# Shaping a minibinder for a MarR family regulator

The target is a DNA-binding MarR family transcriptional regulator from Actinomycetes: MALDERRTAAYFALLEASGLLQQLMEDQLRRDGELSYLQFFLLARLAEAPQGSMRMTDLADTLLHSRSGLSYQASKLESAGLLRREPSPDDERSVTAVITDQGRAKLADVLPGHVALVQEGMFDALDDRQADTLADALDSVRNRLRALAPSSAERRRNRS

The starting design is a 90-residue minibinder: MSRSKRLEYEIFLLGIRMQREMLENEDRLYDIFEAMGLSDKEVNRRVEKEMERVDKEIRRKYAEPFRKLNEALEEQLRRDRRNGGRGRRR

Predicted complex (target, then binder):
């Protein structure tokens, strides 16, 4: 019913650790590549995607971000030459983002510092068993939160 | 870009691909259960239950590709240290 001291500690630790990690990542990405957190993950999703491209609506859903906010960040990246936007091949009403060679190079420049930060900030504090347990626990929490989120069905209905 | 940086890049993109596969499976499960005419609440419940198993299966599937790329990176870093100490710098 109410949280005990263990659950209270875990709850606040998760909130603080997530916030601190995001702040540290934002500082590292700005320093190493002049990228925001959202811009970095936008480029990363494109770089992995087939042909380096995704519809803007799919990107917004994947990144759990507003479409207008993501469109604004995409326009900044386009002005910097890191991606381009074009009408989607199968639906001219929709917009597809495509990473450029400059965008791939920018990602490659920032990744060593990003990975080092994640290793140092999260995994140097844990042994292998703790890391495995954390992965399992966070998967379960994430799946529950996605099922409770008001936007789960809405995201799906808005995808097309 | 150095070989070690190329390997780090590929490992990172492999992680992005693994996450994308999880999302694609979630979308497929929503399609299946929605086609059954279930309420949104029941669809969410069934997707959550199935995804607990699916996430573990996907992580298991990616273990070997991750292992291979990480072994290649470790070997490249050992080579870079030997060359950096007494030989050519990259």
């Amino acid at each position: 019913m109410a949280l005990d001291e263990r659950r209270t500690a875990a709850y606040f630790a998760l909130l603080e650790a997530s916030g601190l990690l995001q702040q540290l990542m934002e500082d590292q990405l700005r320093r190493d590549g002049e990228l925001s957190y959202l811009q970095f993950f936008l480029l990363a999703r494109l770089a992995e995607a087939p042909q380096g491209s995704m519809r803007m609506t799919d990107l917004a859903d994947t990144l759990l971000h507003s479409r207008s906010g993501l469109s604004y960040q995409a326009s900044k990246l386009e002005s910097a030459g890191l991606l381009r936007r074009e009408p989607s091949p199968d639906d001219e009403r929709s917009v597809t983002a495509v990473i450029t060679d400059q965008g791939r190079a920018k990602l490659a420049d920032v990744l060593p510092g990003h990975v080092a930060l994640v290793q140092e900030g999260m995994f140097d504090a844990l042994d292998d068993r703790q890391a495995d347990t954390l992965a399992d626990a966070l998967d379960s929490v994430r799946n529950r939160l996605r099922a409770l989120a008001p936007s789960s069905a809405e995201r799906r209905r808005n995808r097309s | 870009m150095s070989r070690s940086k190329r390997l780090e890049y590929e490992i990172f993109l492999l992680g992005i691909r693994m996450q994308r596969e999880m999302l694609e499976n979630e979308d497929r499960l929503y399609d299946i259960f929605e086609a059954m005419g279930l309420s949104d609440k029941e669809v969410n419940r069934r997707v959550e239950k199935e995804m607990e198993r699916v996430d573990k299966e996907i992580r298991r599937k990616y273990a070997e590709p991750f292992r291979k790329l990480n072994e290649a990176l470790e070997e490249q870093l050992r080579r870079d240290r030997r060359n950096g100490g007494r030989g050519r710098r990259r």

The site is mostly helical. Binder helix 1 runs from a nonpolar patch around target Phe40, Ala44 and Leu111 to the target's Arg146 and Arg156. Helix 2 faces a polar stretch that includes target Asp139, Asn143 and Arg144.

All structures here are computed, so every effect on binding is a prediction, not a measurement. Each trial is compared with the parent, the best design so far.

## Trial 1: M51N/D55T

On helix 2, Met51 grazes target Asn143. Binder Asp55 hydrogen-bonds to that asparagine and pairs with target Arg142, but sits near the target's like-charged Asp139.

The variant is predicted to bind better and becomes the parent. Asn51 remains marginal, while Thr55 rests against target Asp139. Separating the acids also costs a salt bridge, so the contacts leave the cause unsettled.

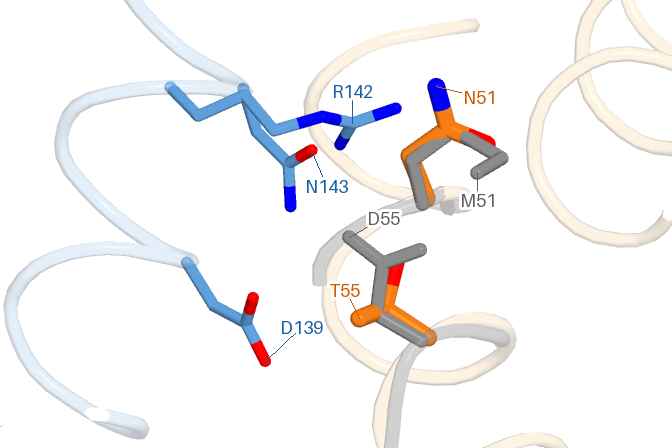
D55T and M51N beside target Asp139, Arg142 and Asn143, with old side chains gray, new ones orange and target residues blue. The close-ups each come from a single predicted structure, whose polar contacts are dashed; the text goes by what most predictions agree on, which may be fewer bonds.

## Trial 2: M22W/E52N

Met22 on helix 1 only brushes target Arg142, as Glu52 on helix 2 does target Asn143.

The result is a predicted gain, and both substitutions carry forward. Trp22 lies against target Arg142 and Arg146, while binder Asn52 and Thr55 hydrogen-bond to target Asn143. Aromatic rings suit arginine's flat charged group, and amides pair well, so either change could contribute.

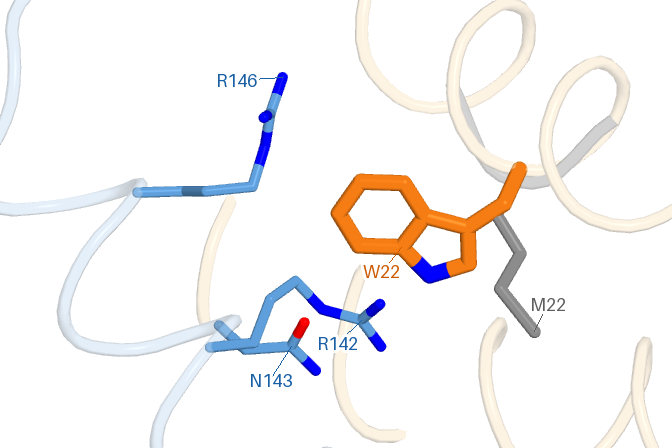
M22W with target Arg142, Asn143 and Arg146.

## Trial 3: W22E/E48Y

Trp22 covers target Arg142 and Arg146. The binder's Glu48 forms a salt bridge with target Arg144 and touches Ala147.

This pair is predicted to diminish binding and is dropped. Glu22 pairs with target Arg142, and Tyr48 leans on target Asn143 and Arg144. The new salt bridge apparently cannot repay the combined loss of the old one and the tryptophan's surface.

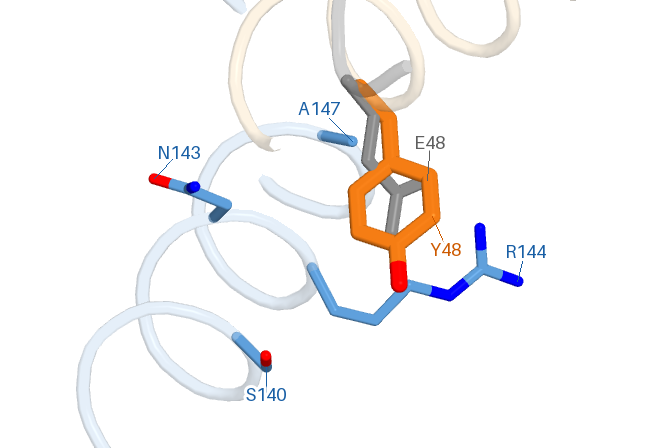
E48Y with target Asn143, Arg144 and Ala147.

## Trial 4: L13I/Y30N

Along helix 1, Leu13 contacts target Ala47, and Tyr30 meets target Ser151.

Predicted binding is about the same, so the parent stays. Ile13 reaches target Ala47 and Glu48, Asn30 keeps little contact, and binder Lys5 loses its salt bridge to target Asp109. Isoleucine probably fits because it matches leucine in size and character.

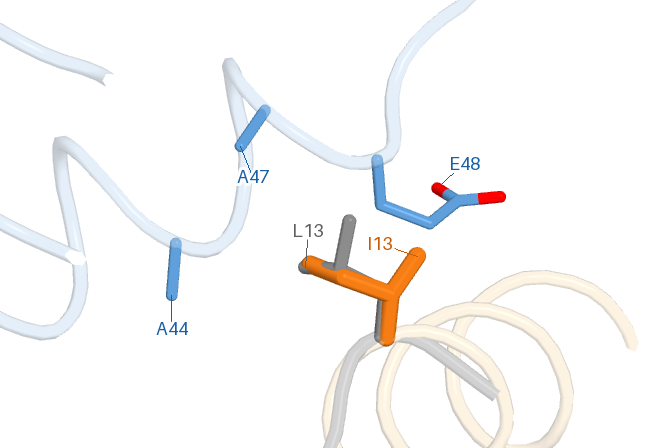
L13I with target Ala44, Ala47 and Glu48.

## Trial 5: Y9G/F12R

Tyr9 sits against target Leu107, Ala108 and Leu111. A helical turn away, binder Phe12 meets target Phe40, Ala44 and Leu111.

The predicted loss is large, and the parent stands. The variant cannot be placed reliably on the target, so its contacts are unknown. Glycine likely removes packing and loosens the helix, while arginine would bring charge into a nonpolar patch.

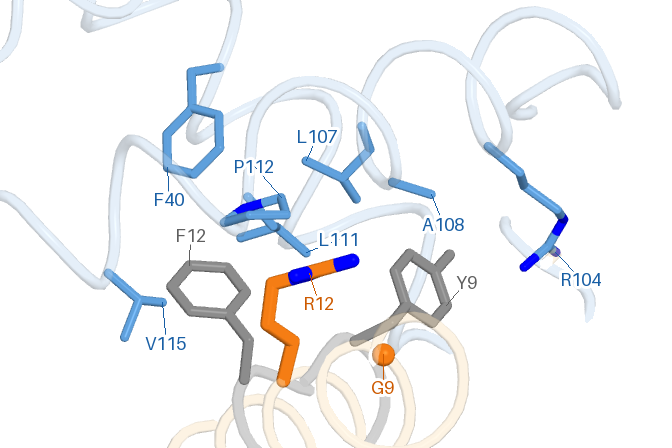
F12R and Y9G overlaid on the parent's pose, near target Phe40, Leu107 and Leu111.

## Trial 6: F12Y/R20V

Phe12 occupies the nonpolar patch, and Arg20 forms a salt bridge with the target's Glu48.

The predicted effect is negative, and neither substitution is kept. Tyr12 trades target Ala44 for His114, while Val20 touches target Arg45 and gives up the salt bridge. The cost may come from the lost charge pair, a hydroxyl in greasy surroundings, or both.

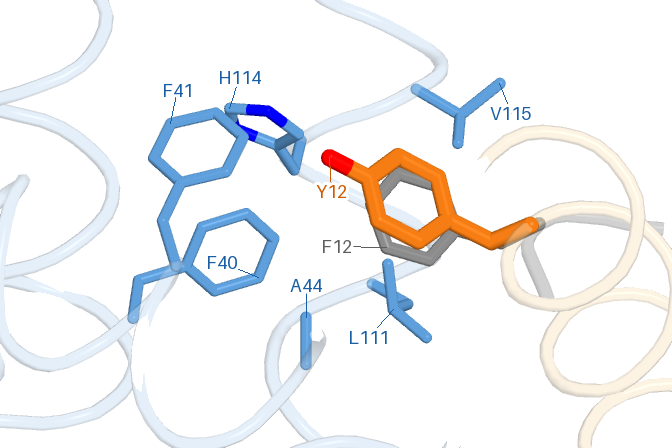
F12Y with target Phe40, Ala44, Leu111 and His114.

## Trial 7: Y30N/E34Q

Late in helix 1, Tyr30 touches target Ser151, and Glu34 pairs with target Arg157.

Predicted binding hardly moves, leaving the parent in place. Both new amides only skim the target, which suggests that the original contacts add little.

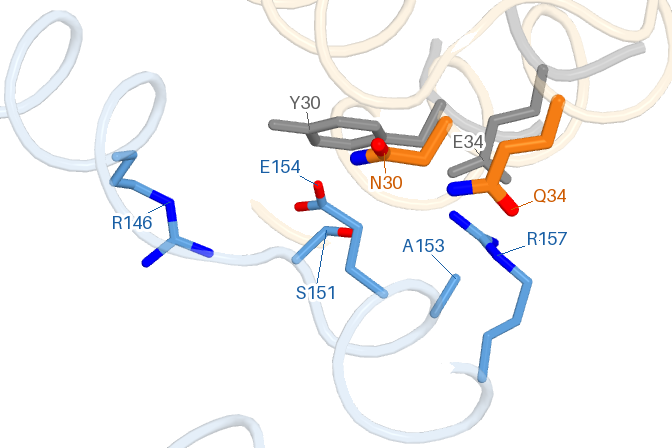
E34Q and Y30N with target Ser151, Ala153 and Arg157.

## Trial 8: N44D/T55D

Asn44 rests on target Ala147. Binder Thr55 contacts target Asp139 and hydrogen-bonds to Asn143.

The predicted effect is neutral, and the parent is retained. Asp44 makes only faint contact, while Asp55 keeps the hydrogen bond and regains the salt bridge to target Arg142. That attraction may offset repulsion from target Asp139.

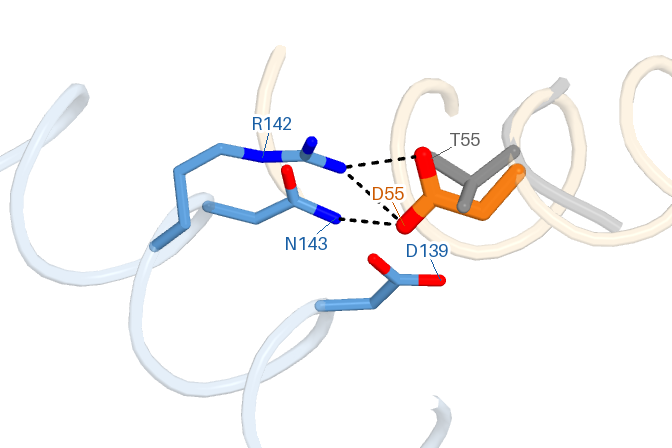
T55D with target Asp139, Arg142 and Asn143.

## Trial 9: L23Y/N51L

Leu23 lies just within reach of target Arg45, Thr62 and Arg146. Binder Asn51 grazes target Asn143.

There is no clear predicted change, so neither is adopted. Tyr23 contacts target Thr62 and hydrogen-bonds to its backbone, and Leu51 settles against target Asn143. Added contact alone evidently need not improve a design.

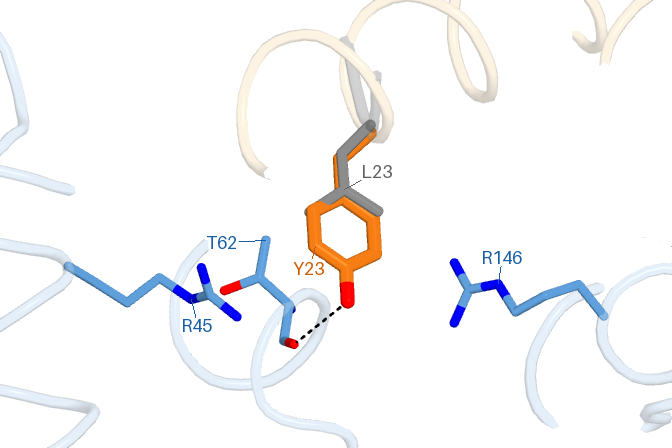
L23Y with target Arg45, Thr62 and Arg146.

## Trial 10: E8Y/E34Q

At opposite ends of helix 1, Glu8 brushes target Pro112, and Glu34 pairs with target Arg157.

Together, the substitutions are predicted to boost binding, giving a new parent. Tyr8 covers target Pro112 and Val115, and Gln34 hydrogen-bonds to the backbone of target Ala153. Binder Tyr9 also gains a hydrogen bond to target Arg104. Wider nonpolar coverage is a plausible reason, though neither substitution is tested alone.

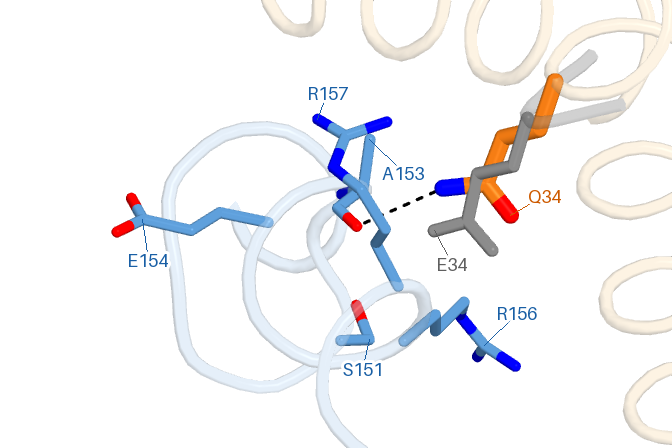
E34Q with target Ala153, Arg156 and Arg157.

## Trial 11: V43I/E48D

Val43 touches target Ala153. The binder's Glu48 lies along target Asn143 and pairs with Arg144.

The variant is predicted to bind about as well and is set aside. Ile43 has no stable contact, but Asp48 preserves the salt bridge, so charge may matter more than length there.

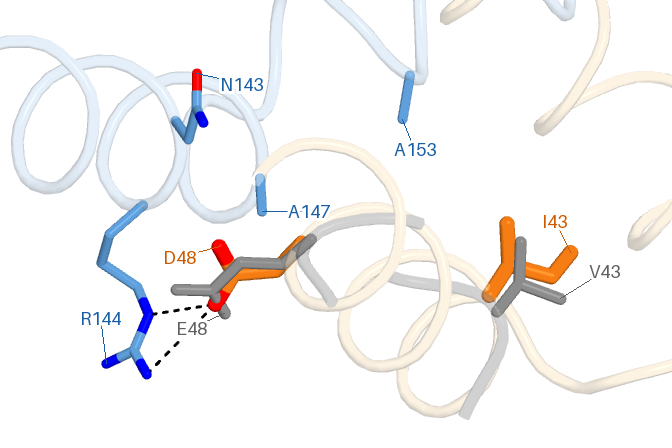
E48D and V43I with target Arg144, Ala147 and Ala153.

## Trial 12: Q34E/T55S

Gln34 bonds to the backbone of target Ala153, while Thr55 meets target Asp139 and Asn143.

Predicted binding holds level, and the parent remains. Glu34 loses the backbone bond. Ser55 still touches target Asp139 and shifts its hydrogen bond to Arg142, suggesting that various small polar residues can serve here.

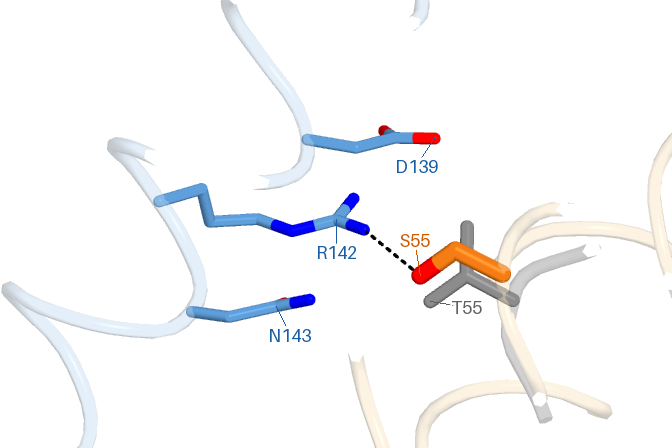
T55S with target Asp139, Arg142 and Asn143.

## Trial 13: L13Y/R59H

Leu13 nestles against target Ala47 and Glu48. On helix 2, Arg59 forms salt bridges with target Asp136 and Asp139.

This variant is predicted to bind far worse and is discarded. Tyr13 retains only target Ala47, His59 offers just a hydrogen bond to target Asp139, and binder Gln19 loses its bond to target Arg45. A bulky ring may fit poorly at position 13, though its effect cannot be separated from that of the lost salt bridges.

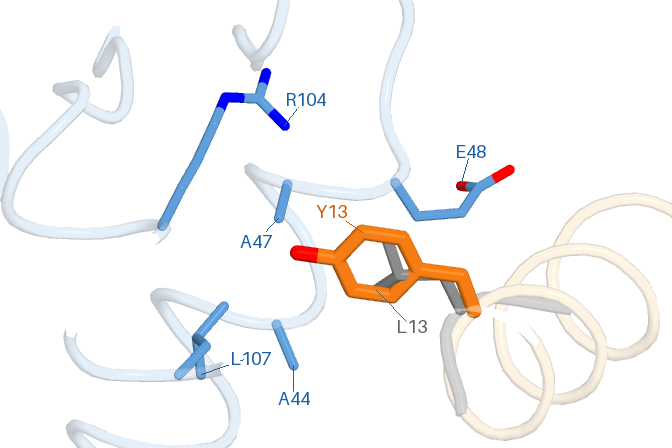
L13Y with target Ala47, Glu48 and Leu107.

## Trial 14: V43I/R59N

Val43 contacts target Ala153, and Arg59 bridges target Asp136 and Asp139.

The prediction is essentially unchanged, as is the choice of parent. Ile43 keeps its contact, and Asn59 hydrogen-bonds to target Asp139. The salt bridges appear dispensable, which casts more suspicion on Tyr13 in the previous trial.

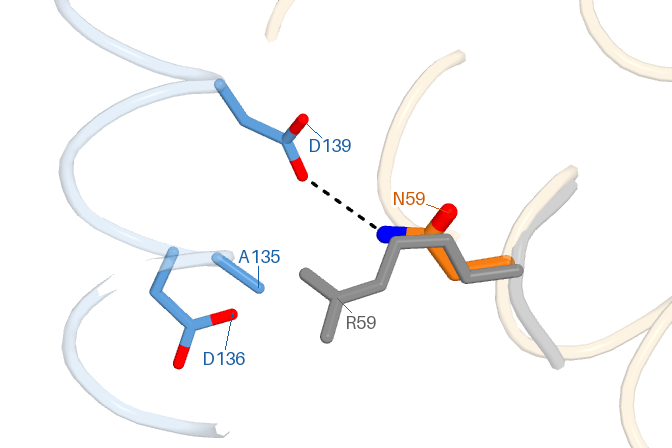
R59N with target Ala135, Asp136 and Asp139.

## Trial 15: D27E/Q34E

Asp27 pairs with target Arg156 and Arg159, while binder Gln34 bonds to the backbone of target Ala153.

Neither a gain nor a loss is predicted, so the parent stays. Glu27 holds only target Arg156, and Glu34 has no lasting partner. This end of the interface seems forgiving.

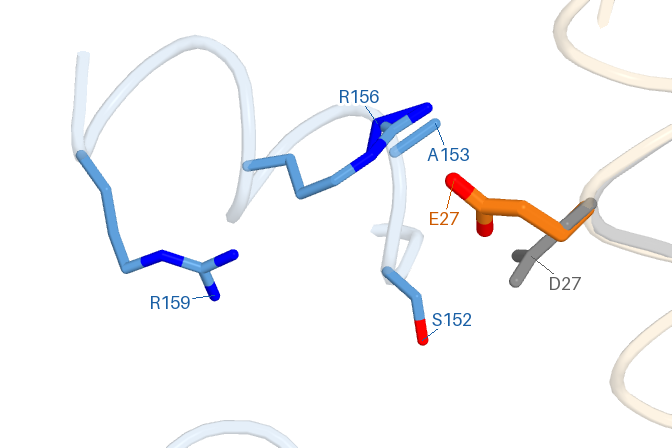
D27E with target Arg156 and Arg159.

## Trial 16: L23V/E26H

Leu23 skims target Arg45, Thr62 and Arg146. Binder Glu26 forms salt bridges with target Arg146 and Arg156.

Predicted binding matches that of the parent, which is kept. Val23 stays peripheral, while His26 lies against target Arg146 and hydrogen-bonds to its backbone, perhaps compensating for the lost charge pairs.

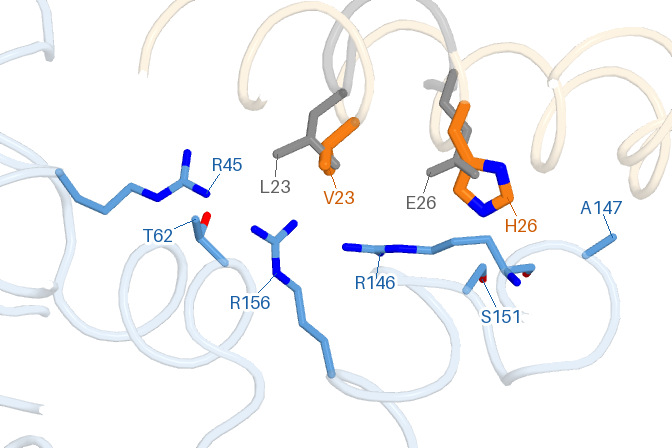
E26H and L23V with target Thr62, Arg146 and Arg156.

## Trial 17: L13W/N52L

Leu13 contacts target Ala47 and Glu48, and binder Asn52 hydrogen-bonds to target Asn143.

A predicted loss rules out this pair. Trp13 touches only target Glu48, and Leu52 shifts to target Ser140. Binder positions 52 and 55 both lose their hydrogen bonds to target Asn143. Excess bulk at 13, the broken polar network, or both could be responsible.

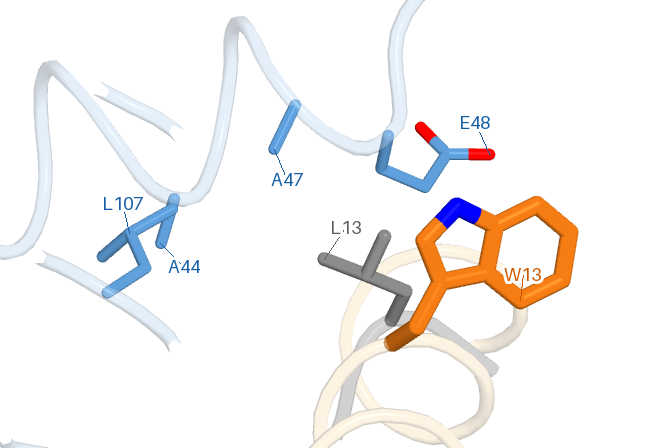
L13W with target Ala44, Ala47 and Glu48.

## Trial 18: Y9M/W22Q

Tyr9 covers target Leu107, Ala108 and Leu111 and hydrogen-bonds to Arg104. Binder Trp22 lies across target Arg142 and Arg146.

The predicted effect is about neutral, and the parent stands. Met9 touches the same residues as tyrosine, suggesting that nonpolar bulk is enough there. Gln22 only grazes target Arg142, and the contacts do not explain why losing the tryptophan is tolerated.

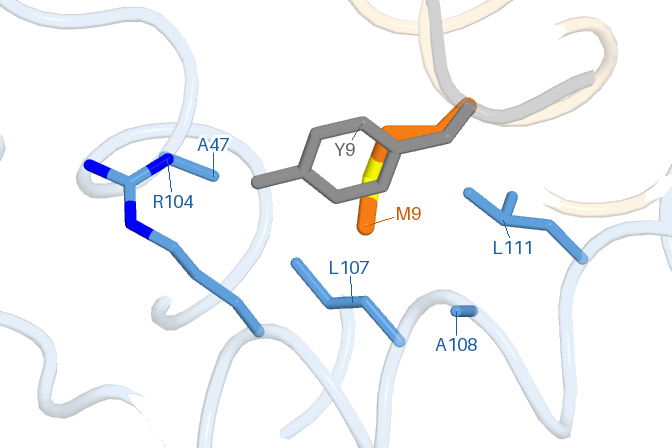
Y9M with target Arg104, Leu107, Ala108 and Leu111.

## What this target wants from a binder

The best design comes from trial 10, carries E8Y/M22W/E34Q/M51N/E52N/D55T, and is predicted to bind far better than the start, with a confidently modeled interface.

Its sequence is: MSRSKRLYYEIFLLGIRMQREWLENEDRLYDIFQAMGLSDKEVNRRVEKENNRVTKEIRRKYAEPFRKLNEALEEQLRRDRRNGGRGRRR

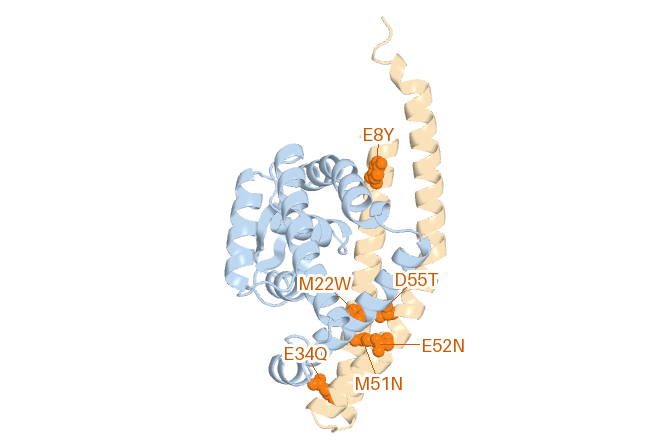
The final complex, with the target pale blue, the binder pale orange and side chains that differ from the start as orange spheres.

The predictions favor a nonpolar face early in binder helix 1: tyrosine at 8, tyrosine or methionine at 9, phenylalanine at 12, and leucine or isoleucine at 13, followed by Arg20 opposite target Glu48. Binder Trp22 suits the target's arginines, although glutamine is tolerated alongside Y9M.

On helix 2, they favor an acid at 48 facing target Arg144, asparagine at 52 for target Asn143, and a small polar residue at 55. Binder positions 23, 26, 27, 30, 34 and 43 look more permissive, and 59 need not be charged.

Because the substitutions come in pairs, individual blame is tentative. Still, the predictions argue against glycine at 9 with arginine at 12, tyrosine at 12 with valine at 20, glutamate at 22 with tyrosine at 48, and large aromatic rings at 13.